# Nanobody variants against Activator of Hsp90 ATPase homologue 1/2-like C-terminal domain-containing protein

Target, from Alphaproteobacteria: MLKPIDLIFERDIRASLATVWACLTDPKLIAQWFFAVDFKPLVGHRFRISGEAVPGWRGWTEVEVLEIVAPTHMAWSFDCADKAPAGRVVFSLQQHVGFVRLVLTHNGQVPATTLRLLGAGWEEYTGNLRTLAETL

Starting nanobody, numbered sequentially: QLQLVESGGGLVQPGGSLRLSCEASGFTFSRYTMAWYRQAPGKQRELVAFIDKDGYAAYADSVKGRFTISRDNAKNTVYLQMNSLRPEDTAIYYCAKLRFLAGRDDYNYWGKGTPVTVSS

Co-folded model of the target and the binder:
Amino acid sequence: MLKPIDLIFERDIRASLATVWACLTDPKLIAQWFFAVDFKPLVGHRFRISGEAVPGWRGWTEVEVLEIVAPTHMAWSFDCADKAPAGRVVFSLQQHVGFVRLVLTHNGQVPATTLRLLGAGWEEYTGNLRTLAETL
Amino acid sequence: QLQLVESGGGLVQPGGSLRLSCEASGFTFSRYTMAWYRQAPGKQRELVAFIDKDGYAAYADSVKGRFTISRDNAKNTVYLQMNSLRPEDTAIYYCAKLRFLAGRDDYNYWGKGTPVTVSS
Repeated sequence: MLKPIDLIFERDIRASLATVWACLTDPKLIAQWFFAVDFKPLVGHRFRISGEAVPGWRGWTEVEVLEIVAPTHMAWSFDCADKAPAGRVVFSLQQHVGFVRLVLTHNGQVPATTLRLLGAGWEEYTGNLRTLAETL
Repeated sequence: QLQLVESGGGLVQPGGSLRLSCEASGFTFSRYTMAWYRQAPGKQRELVAFIDKDGYAAYADSVKGRFTISRDNAKNTVYLQMNSLRPEDTAIYYCAKLRFLAGRDDYNYWGKGTPVTVSS
């Protein structure tokens, strides 16, 4: 049975907007907080996240870059489970005094076990992103 | 210095039970998903079970109904209760901090493992 994905993660990052945006769009930096993937900052570009299959994840996710508004917005389709439609992941950056606020949202539908993995994964990876950006 | 120390493995007859423990240090244990993996000789390592920070557990099909993962955040310990053991459960069992969507290159094995042998 599919469960709704309605995930939101917020990180306040003590780095410049340009630095945080580079972390989201440079594949060498993406590999440090997320995965080594064939990312290109181009609407319509598709890539695969591949790893070890586990309960709740088949071992790969198909991603398409849906939207880019540099340096504050990027959206992906996120097809991580058989028999579920692709979800939507949005990265939003907002400049504040002294920090950049990253908001990641993930909406869609997935099996319950997959939903737990997505929650744990994005929590870890958005934390890794903050750490990387603050050390550059 | 992140450290995971597995214990509780041994030799057991088919149908028997074992309880594995993994004591963690060097990170905020209560914030992370913990997992048990196993690797039989000549086989690729496989995830057996995971338990997230809120206690939600999931299992590989091969062990579902026989194994139970649990955690005690006060003791920084994750457990694997293994019942109705079969010879195909023979492996070295490893505790890990689970990385969702991880490839092999992103995976860290923090313990030395604890061997389990189920004699036929």

All structures and outcomes here come from computational prediction, not from experiment.

## G103P

What does proline do at binder position 103, in CDR3?

Predicted binding is improved, and G103P is carried forward. The glycine only grazes target F35 and S50 through E52, whereas proline packs against F35, as binder A102 now does too. Binder F100 loses contact with target G121. Proline probably stiffens the loop while offering F35 a nonpolar surface.

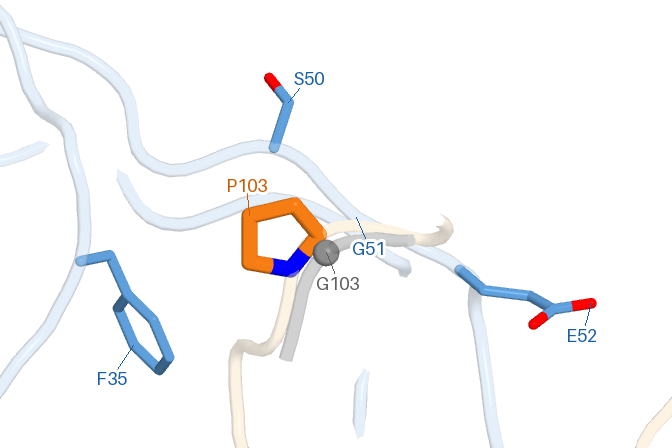
G103P beside target F35, S50, G51 and E52, with the old side chain gray, the new orange and the target blue. Each close-up shows one of several predicted models, with close polar atoms joined by dashes; the discussion ignores those that don't recur across predictions.

## P103S

How does serine compare at the same position?

Predicted affinity falls, so proline stays. The small, polar serine finds no lasting partner, and binder A102 also leaves target F35, supporting a packing role for proline.

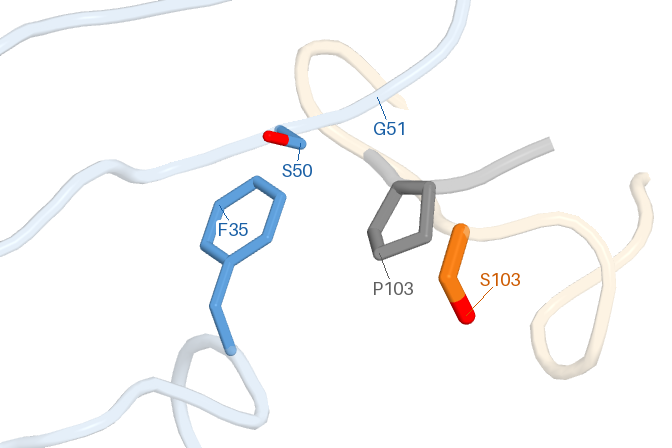
P103S near target F35, S50 and G51.

## Y32D, L98W, R99I and D106I

What if Y32D in CDR1 joins L98W, R99I and D106I in CDR3?

The combination is computed to be unfavorable. Binder position 32 stops packing against target E124, and I99 replaces a salt bridge to that glutamate with simple packing. Binder W98 gains contact with target V54 and L117, while position 106 stays unengaged. A more negative binder may suit E124 poorly, though no mutation is isolated.

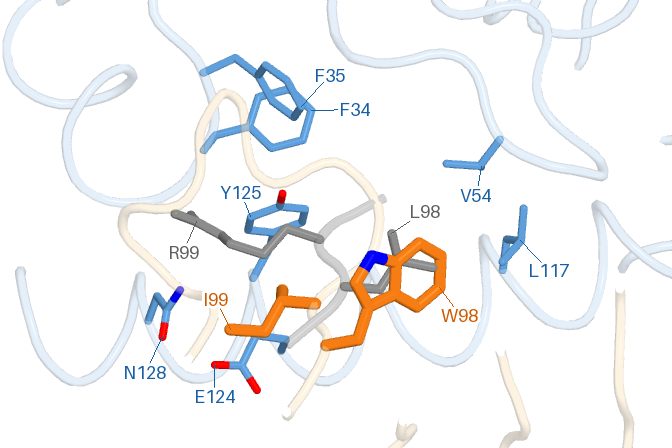
R99I and L98W near target V54, L117 and E124.

## R99H, A102H and P103F

How does CDR3 respond to R99H, A102H and P103F?

Predicted binding is essentially unchanged, and the G103P design remains the best so far. The pose shifts: binder position 99 loses its salt bridge to target E124, but H102 hydrogen-bonds there instead. Binder F103 lies against target Q32, W33 and N128 rather than F35. Gains and losses appear to cancel.

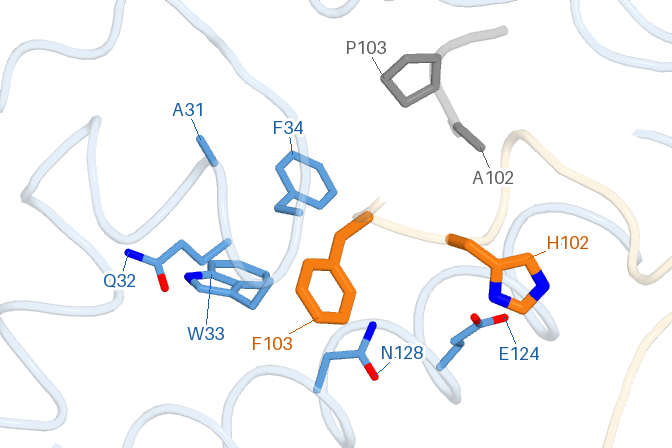
P103F and A102H near target Q32, W33, E124 and N128, with the old binder laid onto the new pose.

## R99K, F100Q and L101Y

What about the consecutive mutations R99K, F100Q and L101Y?

Predicted affinity falls sharply, and the binder cannot be placed reliably. Previously, binder F100 and L101 sit against nonpolar target residues including F35, W57 and L117. Polar amide and hydroxyl groups may fit badly there, though replacing R99, the partner of target E124, could contribute.

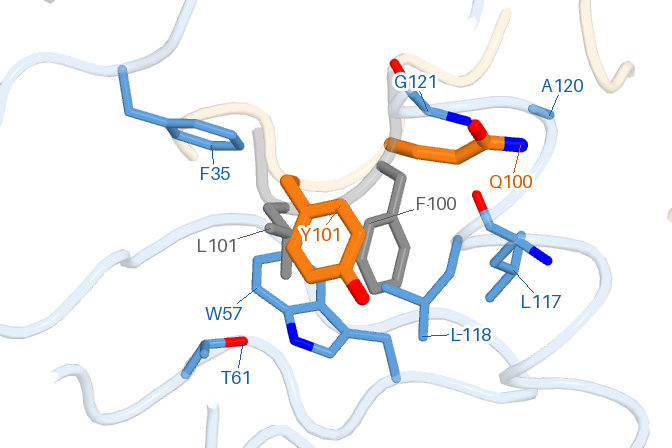
L101Y and F100Q near target F35, W57, L117 and L118.

## D54E, Y56E and K97M

What follows from D54E and Y56E in CDR2, with K97M in CDR3?

Together they are predicted to diminish binding greatly, leaving the pose uncertain. In the best design so far, binder D54 and K97 form salt bridges with target R116 and E124 respectively, while Y56 hydrogen-bonds to target T113. Disturbing any of these could matter.

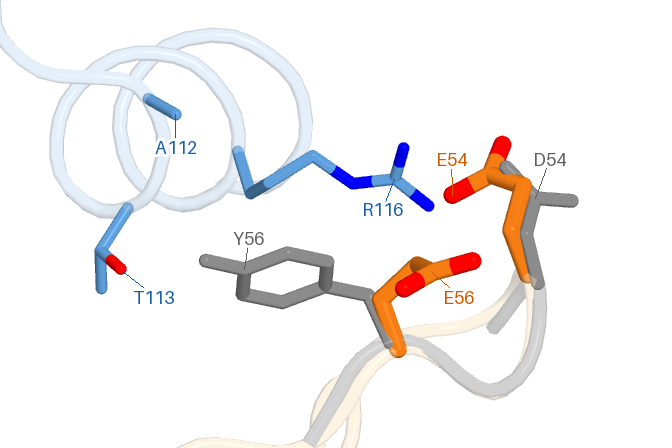
Y56E and D54E near target T113 and R116, with the variant laid onto the earlier pose.

## K53R, A102G and P103A

How does the design fare with K53R, A102G and P103A?

Predicted binding is much reduced, with no dependable pose. Binder K53 only brushes target E123, but A102 and P103 both rest on target F35. Trimming them plausibly removes packing and loosens the loop.

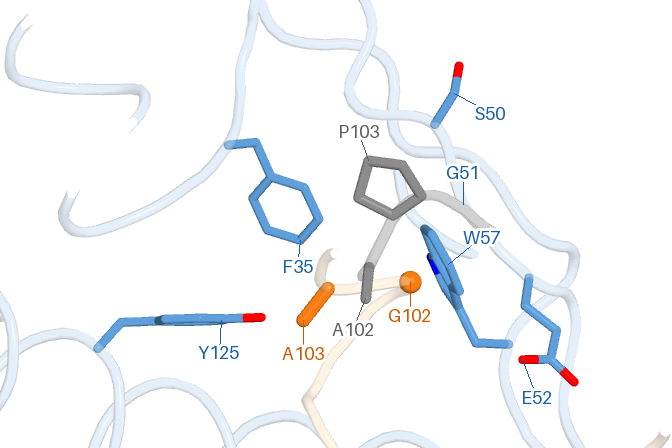
A102G and P103A near target F35, S50 and W57.

## D54L

What does D54L do alone?

It is computed to be strongly unfavorable, and no trustworthy complex emerges. Leucine is similar in shape to aspartate but uncharged, so it cannot keep the salt bridge to target R116 on which this design seems to rely.

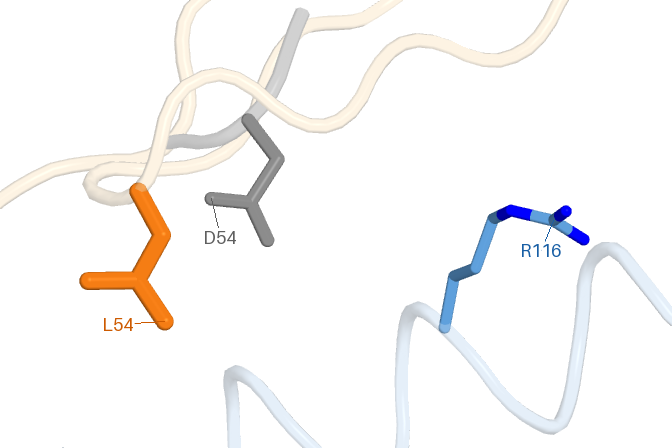
D54L beside target R116.

## Y59D

What is the effect of Y59D in CDR2?

Predicted affinity falls. Tyrosine and aspartate alike only skim target P55, so the contacts do not explain the loss.

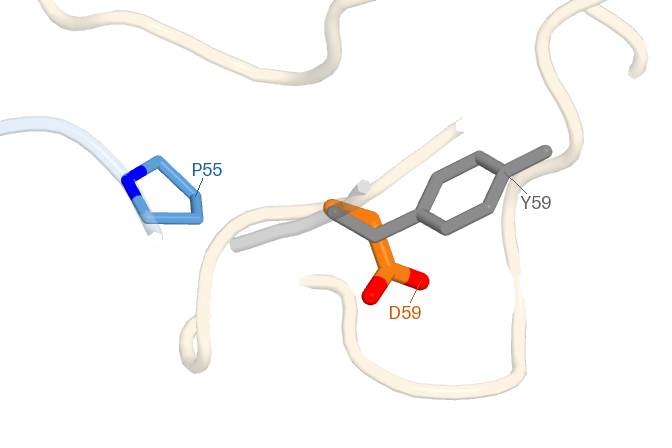
Y59D beside target P55.

## A58W

And A58W, one position earlier?

Predicted binding is greatly reduced. Tryptophan packs against target P55, which alanine hardly reaches, but binder D54 loses its salt bridge to target R116 and binder Y56 lets go of target T113. The bulky ring may push CDR2 out of position.

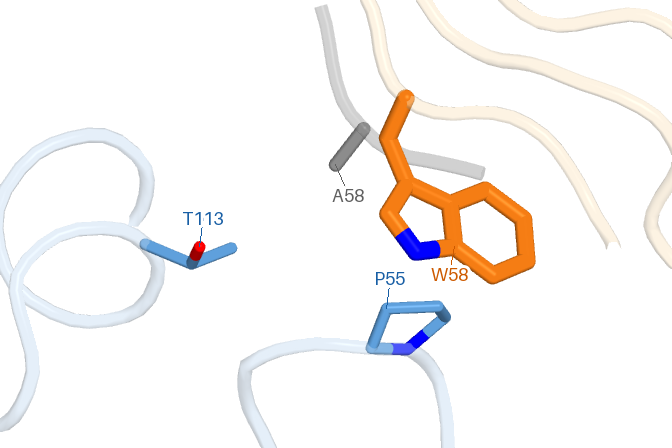
A58W near target P55 and T113.

## F50I

What happens when isoleucine replaces binder F50 in CDR2?

Predicted affinity falls steeply, and the binder's placement becomes unclear. The phenylalanine spans target P55, T113 and L117. Isoleucine is also hydrophobic, but its shorter, branched shape probably cannot cover that surface.

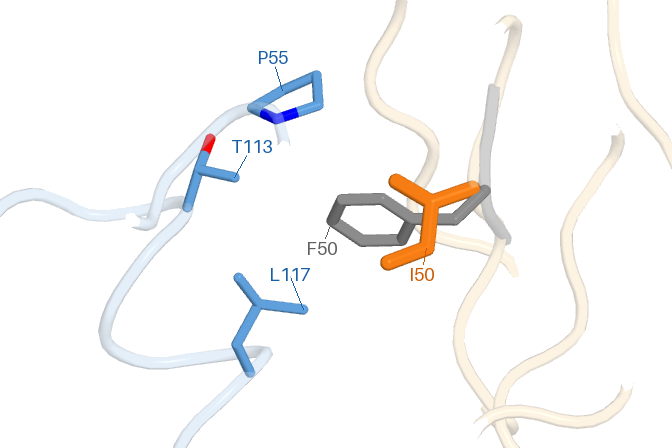
F50I near target P55, T113 and L117, with the variant laid onto the earlier pose.

## D52W, Y56N, F100W and L101M

What comes of combining D52W, Y56N, F100W and L101M?

The set is computed to be highly unfavorable and yields no reliable pose. D52W removes a charge paired with target R116, and Y56N removes a ring lying against that arginine. The other two mutations alter the binder's packing around target W57, so the cause cannot be singled out.

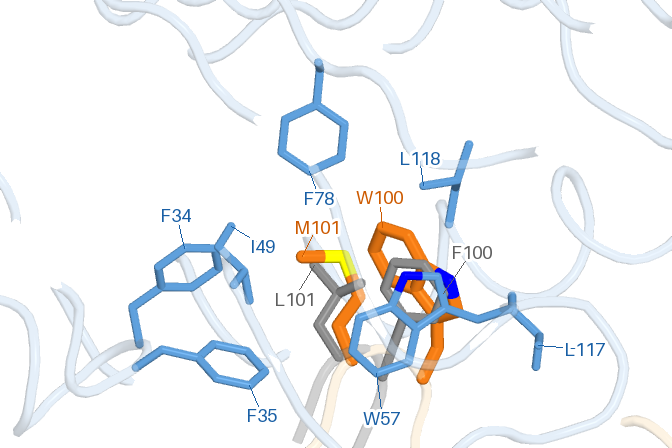
L101M and F100W near target F35, W57, F78 and L117.

## K53R, R99L, A102G and D106G

How do K53R, R99L, A102G and D106G act together?

They are predicted to diminish binding severely, without a credible pose. Leucine cannot keep binder R99's salt bridge to target E124, and A102G removes a methyl group from against target F35. The added glycines may also make CDR3 too flexible.

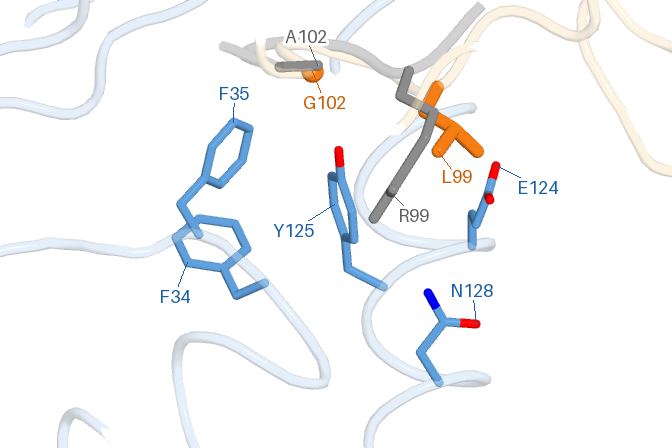
A102G and R99L near target F35, E124 and Y125.

## D52W, K53H, L98I and L101F

Where do D52W, K53H, L98I and L101F lead?

Predicted affinity falls a long way, and the pose is unresolved. Binder K53 and L98 make only marginal contact beforehand. Likelier causes are the loss of D52's pairing with target R116, or crowding where binder L101 meets target F34, F35, W57 and F78.

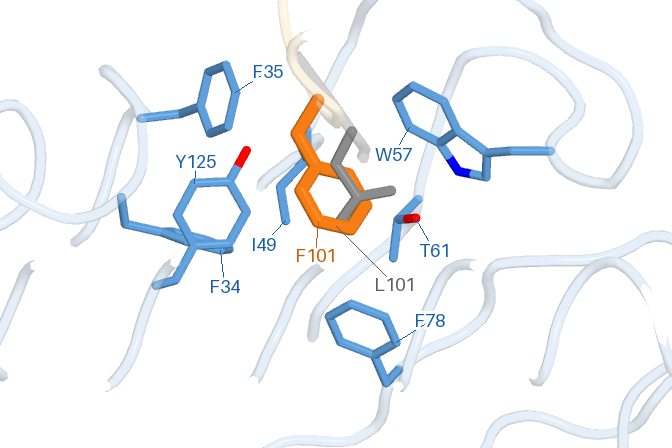
L101F among target F34, F35, W57 and F78.

## Y59W, L101M and Y107W

What do Y59W, L101M and Y107W bring?

Predicted binding is greatly improved, making this the best design so far. Binder M101 keeps leucine's aromatic partners and also reaches target I49, perhaps because its chain is longer and more flexible. Binder position 59 still only grazes target P55, and 107 has no stable contact. Methionine offers the most visible explanation, but is not tested alone.

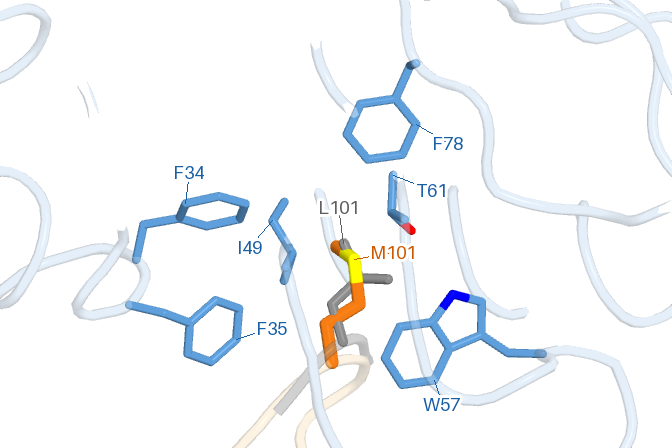
L101M among target F34, F35, I49, W57 and F78.

## Y56E

On this new background, what does Y56E do alone?

It is computed to be very unfavorable. The tyrosine hydrogen-bonds to target T113 and packs against both T113 and R116, while glutamate retains only the R116 packing. A negative charge near the arginine apparently cannot replace the ring and its hydroxyl.

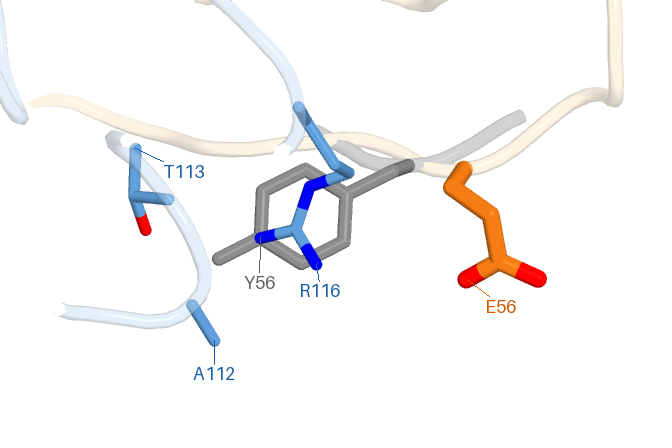
Y56E near target A112, T113 and R116.

## Y32F, D54I, W59L and F100W

What results from Y32F, D54I, W59L and F100W?

Predicted binding is sharply reduced, with no convincing placement. Isoleucine cannot form binder D54's salt bridge with target R116, and tryptophan may be too large beside target W57, L117 and L118. The individual effects remain unknown.

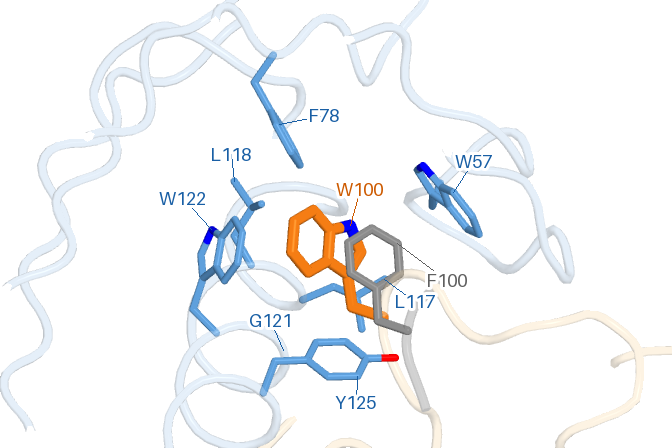
F100W near target W57, L117, L118 and Y125.

## W59Y, L98F, F100I and W107R

How does the binder respond to W59Y, L98F, F100I and W107R?

Predicted affinity rises, and all four mutations are kept. Binder F98 packs against target V54, whereas leucine makes only glancing contacts. Binder I100 trades target W57 and L118 for A120 and G121, keeping L117 and the backbone hydrogen bond to Y125. Binder positions 59 and 107 remain peripheral.

Elsewhere, binder Y32 and T33 gain hydrogen bonds to target N128 and E124 respectively. These gains may offset the loss of binder D54's salt bridge and some packing by binder L47 and F50, but no single mutation can take the credit.

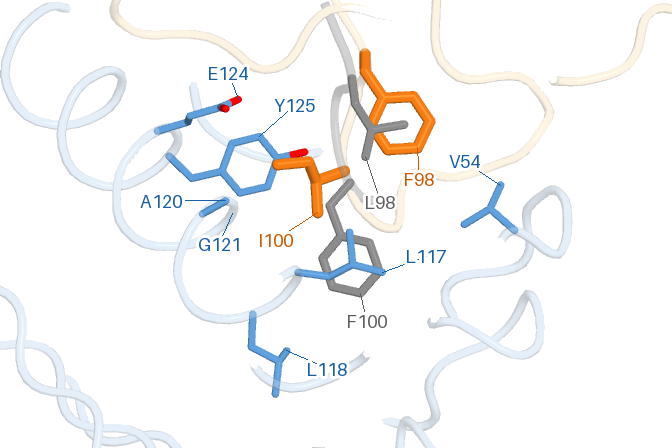
F100I and L98F near target V54, L117, A120 and G121.

## The best design overall

Which design ranks highest?

It carries L98F, F100I, L101M, G103P and Y107R, and its predicted binding is greatly improved over the start: QLQLVESGGGLVQPGGSLRLSCEASGFTFSRYTMAWYRQAPGKQRELVAFIDKDGYAAYADSVKGRFTISRDNAKNTVYLQMNSLRPEDTAIYYCAKFRIMAPRDDRNYWGKGTPVTVSS

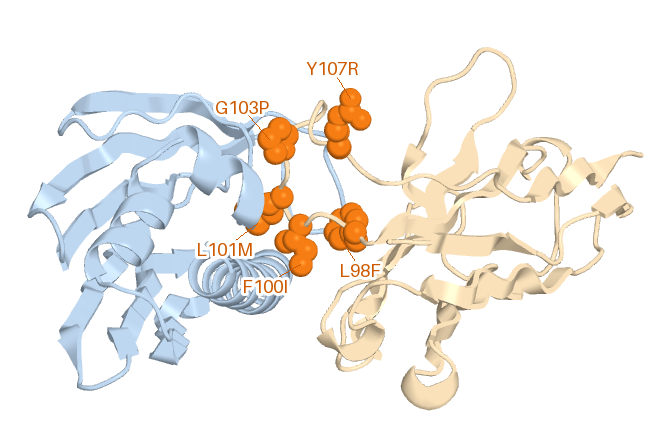
The final complex, with the target pale blue, the binder pale orange and side chains that differ from the start as orange spheres.

## What does this target want from a binder?

The predictions favor a hydrophobic CDR3 with carefully sized side chains. In the best design, binder F98 meets target V54, I100 lies on the target helix around L117, and M101 reaches target W57, C80, L117 and L118. Binder A102 and the rigid P103 cover target F35.

In CDR2, they favor aromatic rings at 50 and 56 and aspartate near target R116. Binder D52 keeps that salt bridge in the final complex. D54 does not, although every design replacing it has much lower predicted affinity. Binder Y32, T33 and K53 supply polar partners for target N128, E124 and E123 respectively.

The predictions disfavor isoleucine at binder position 50, leucine at 54, glutamate at 56, tryptophan at 58, aspartate at 59 and serine at 103. Tryptophan at 52 or 100, aromatic rings at 101 and glycine at 102 also look best avoided, though that evidence comes only from combined mutations.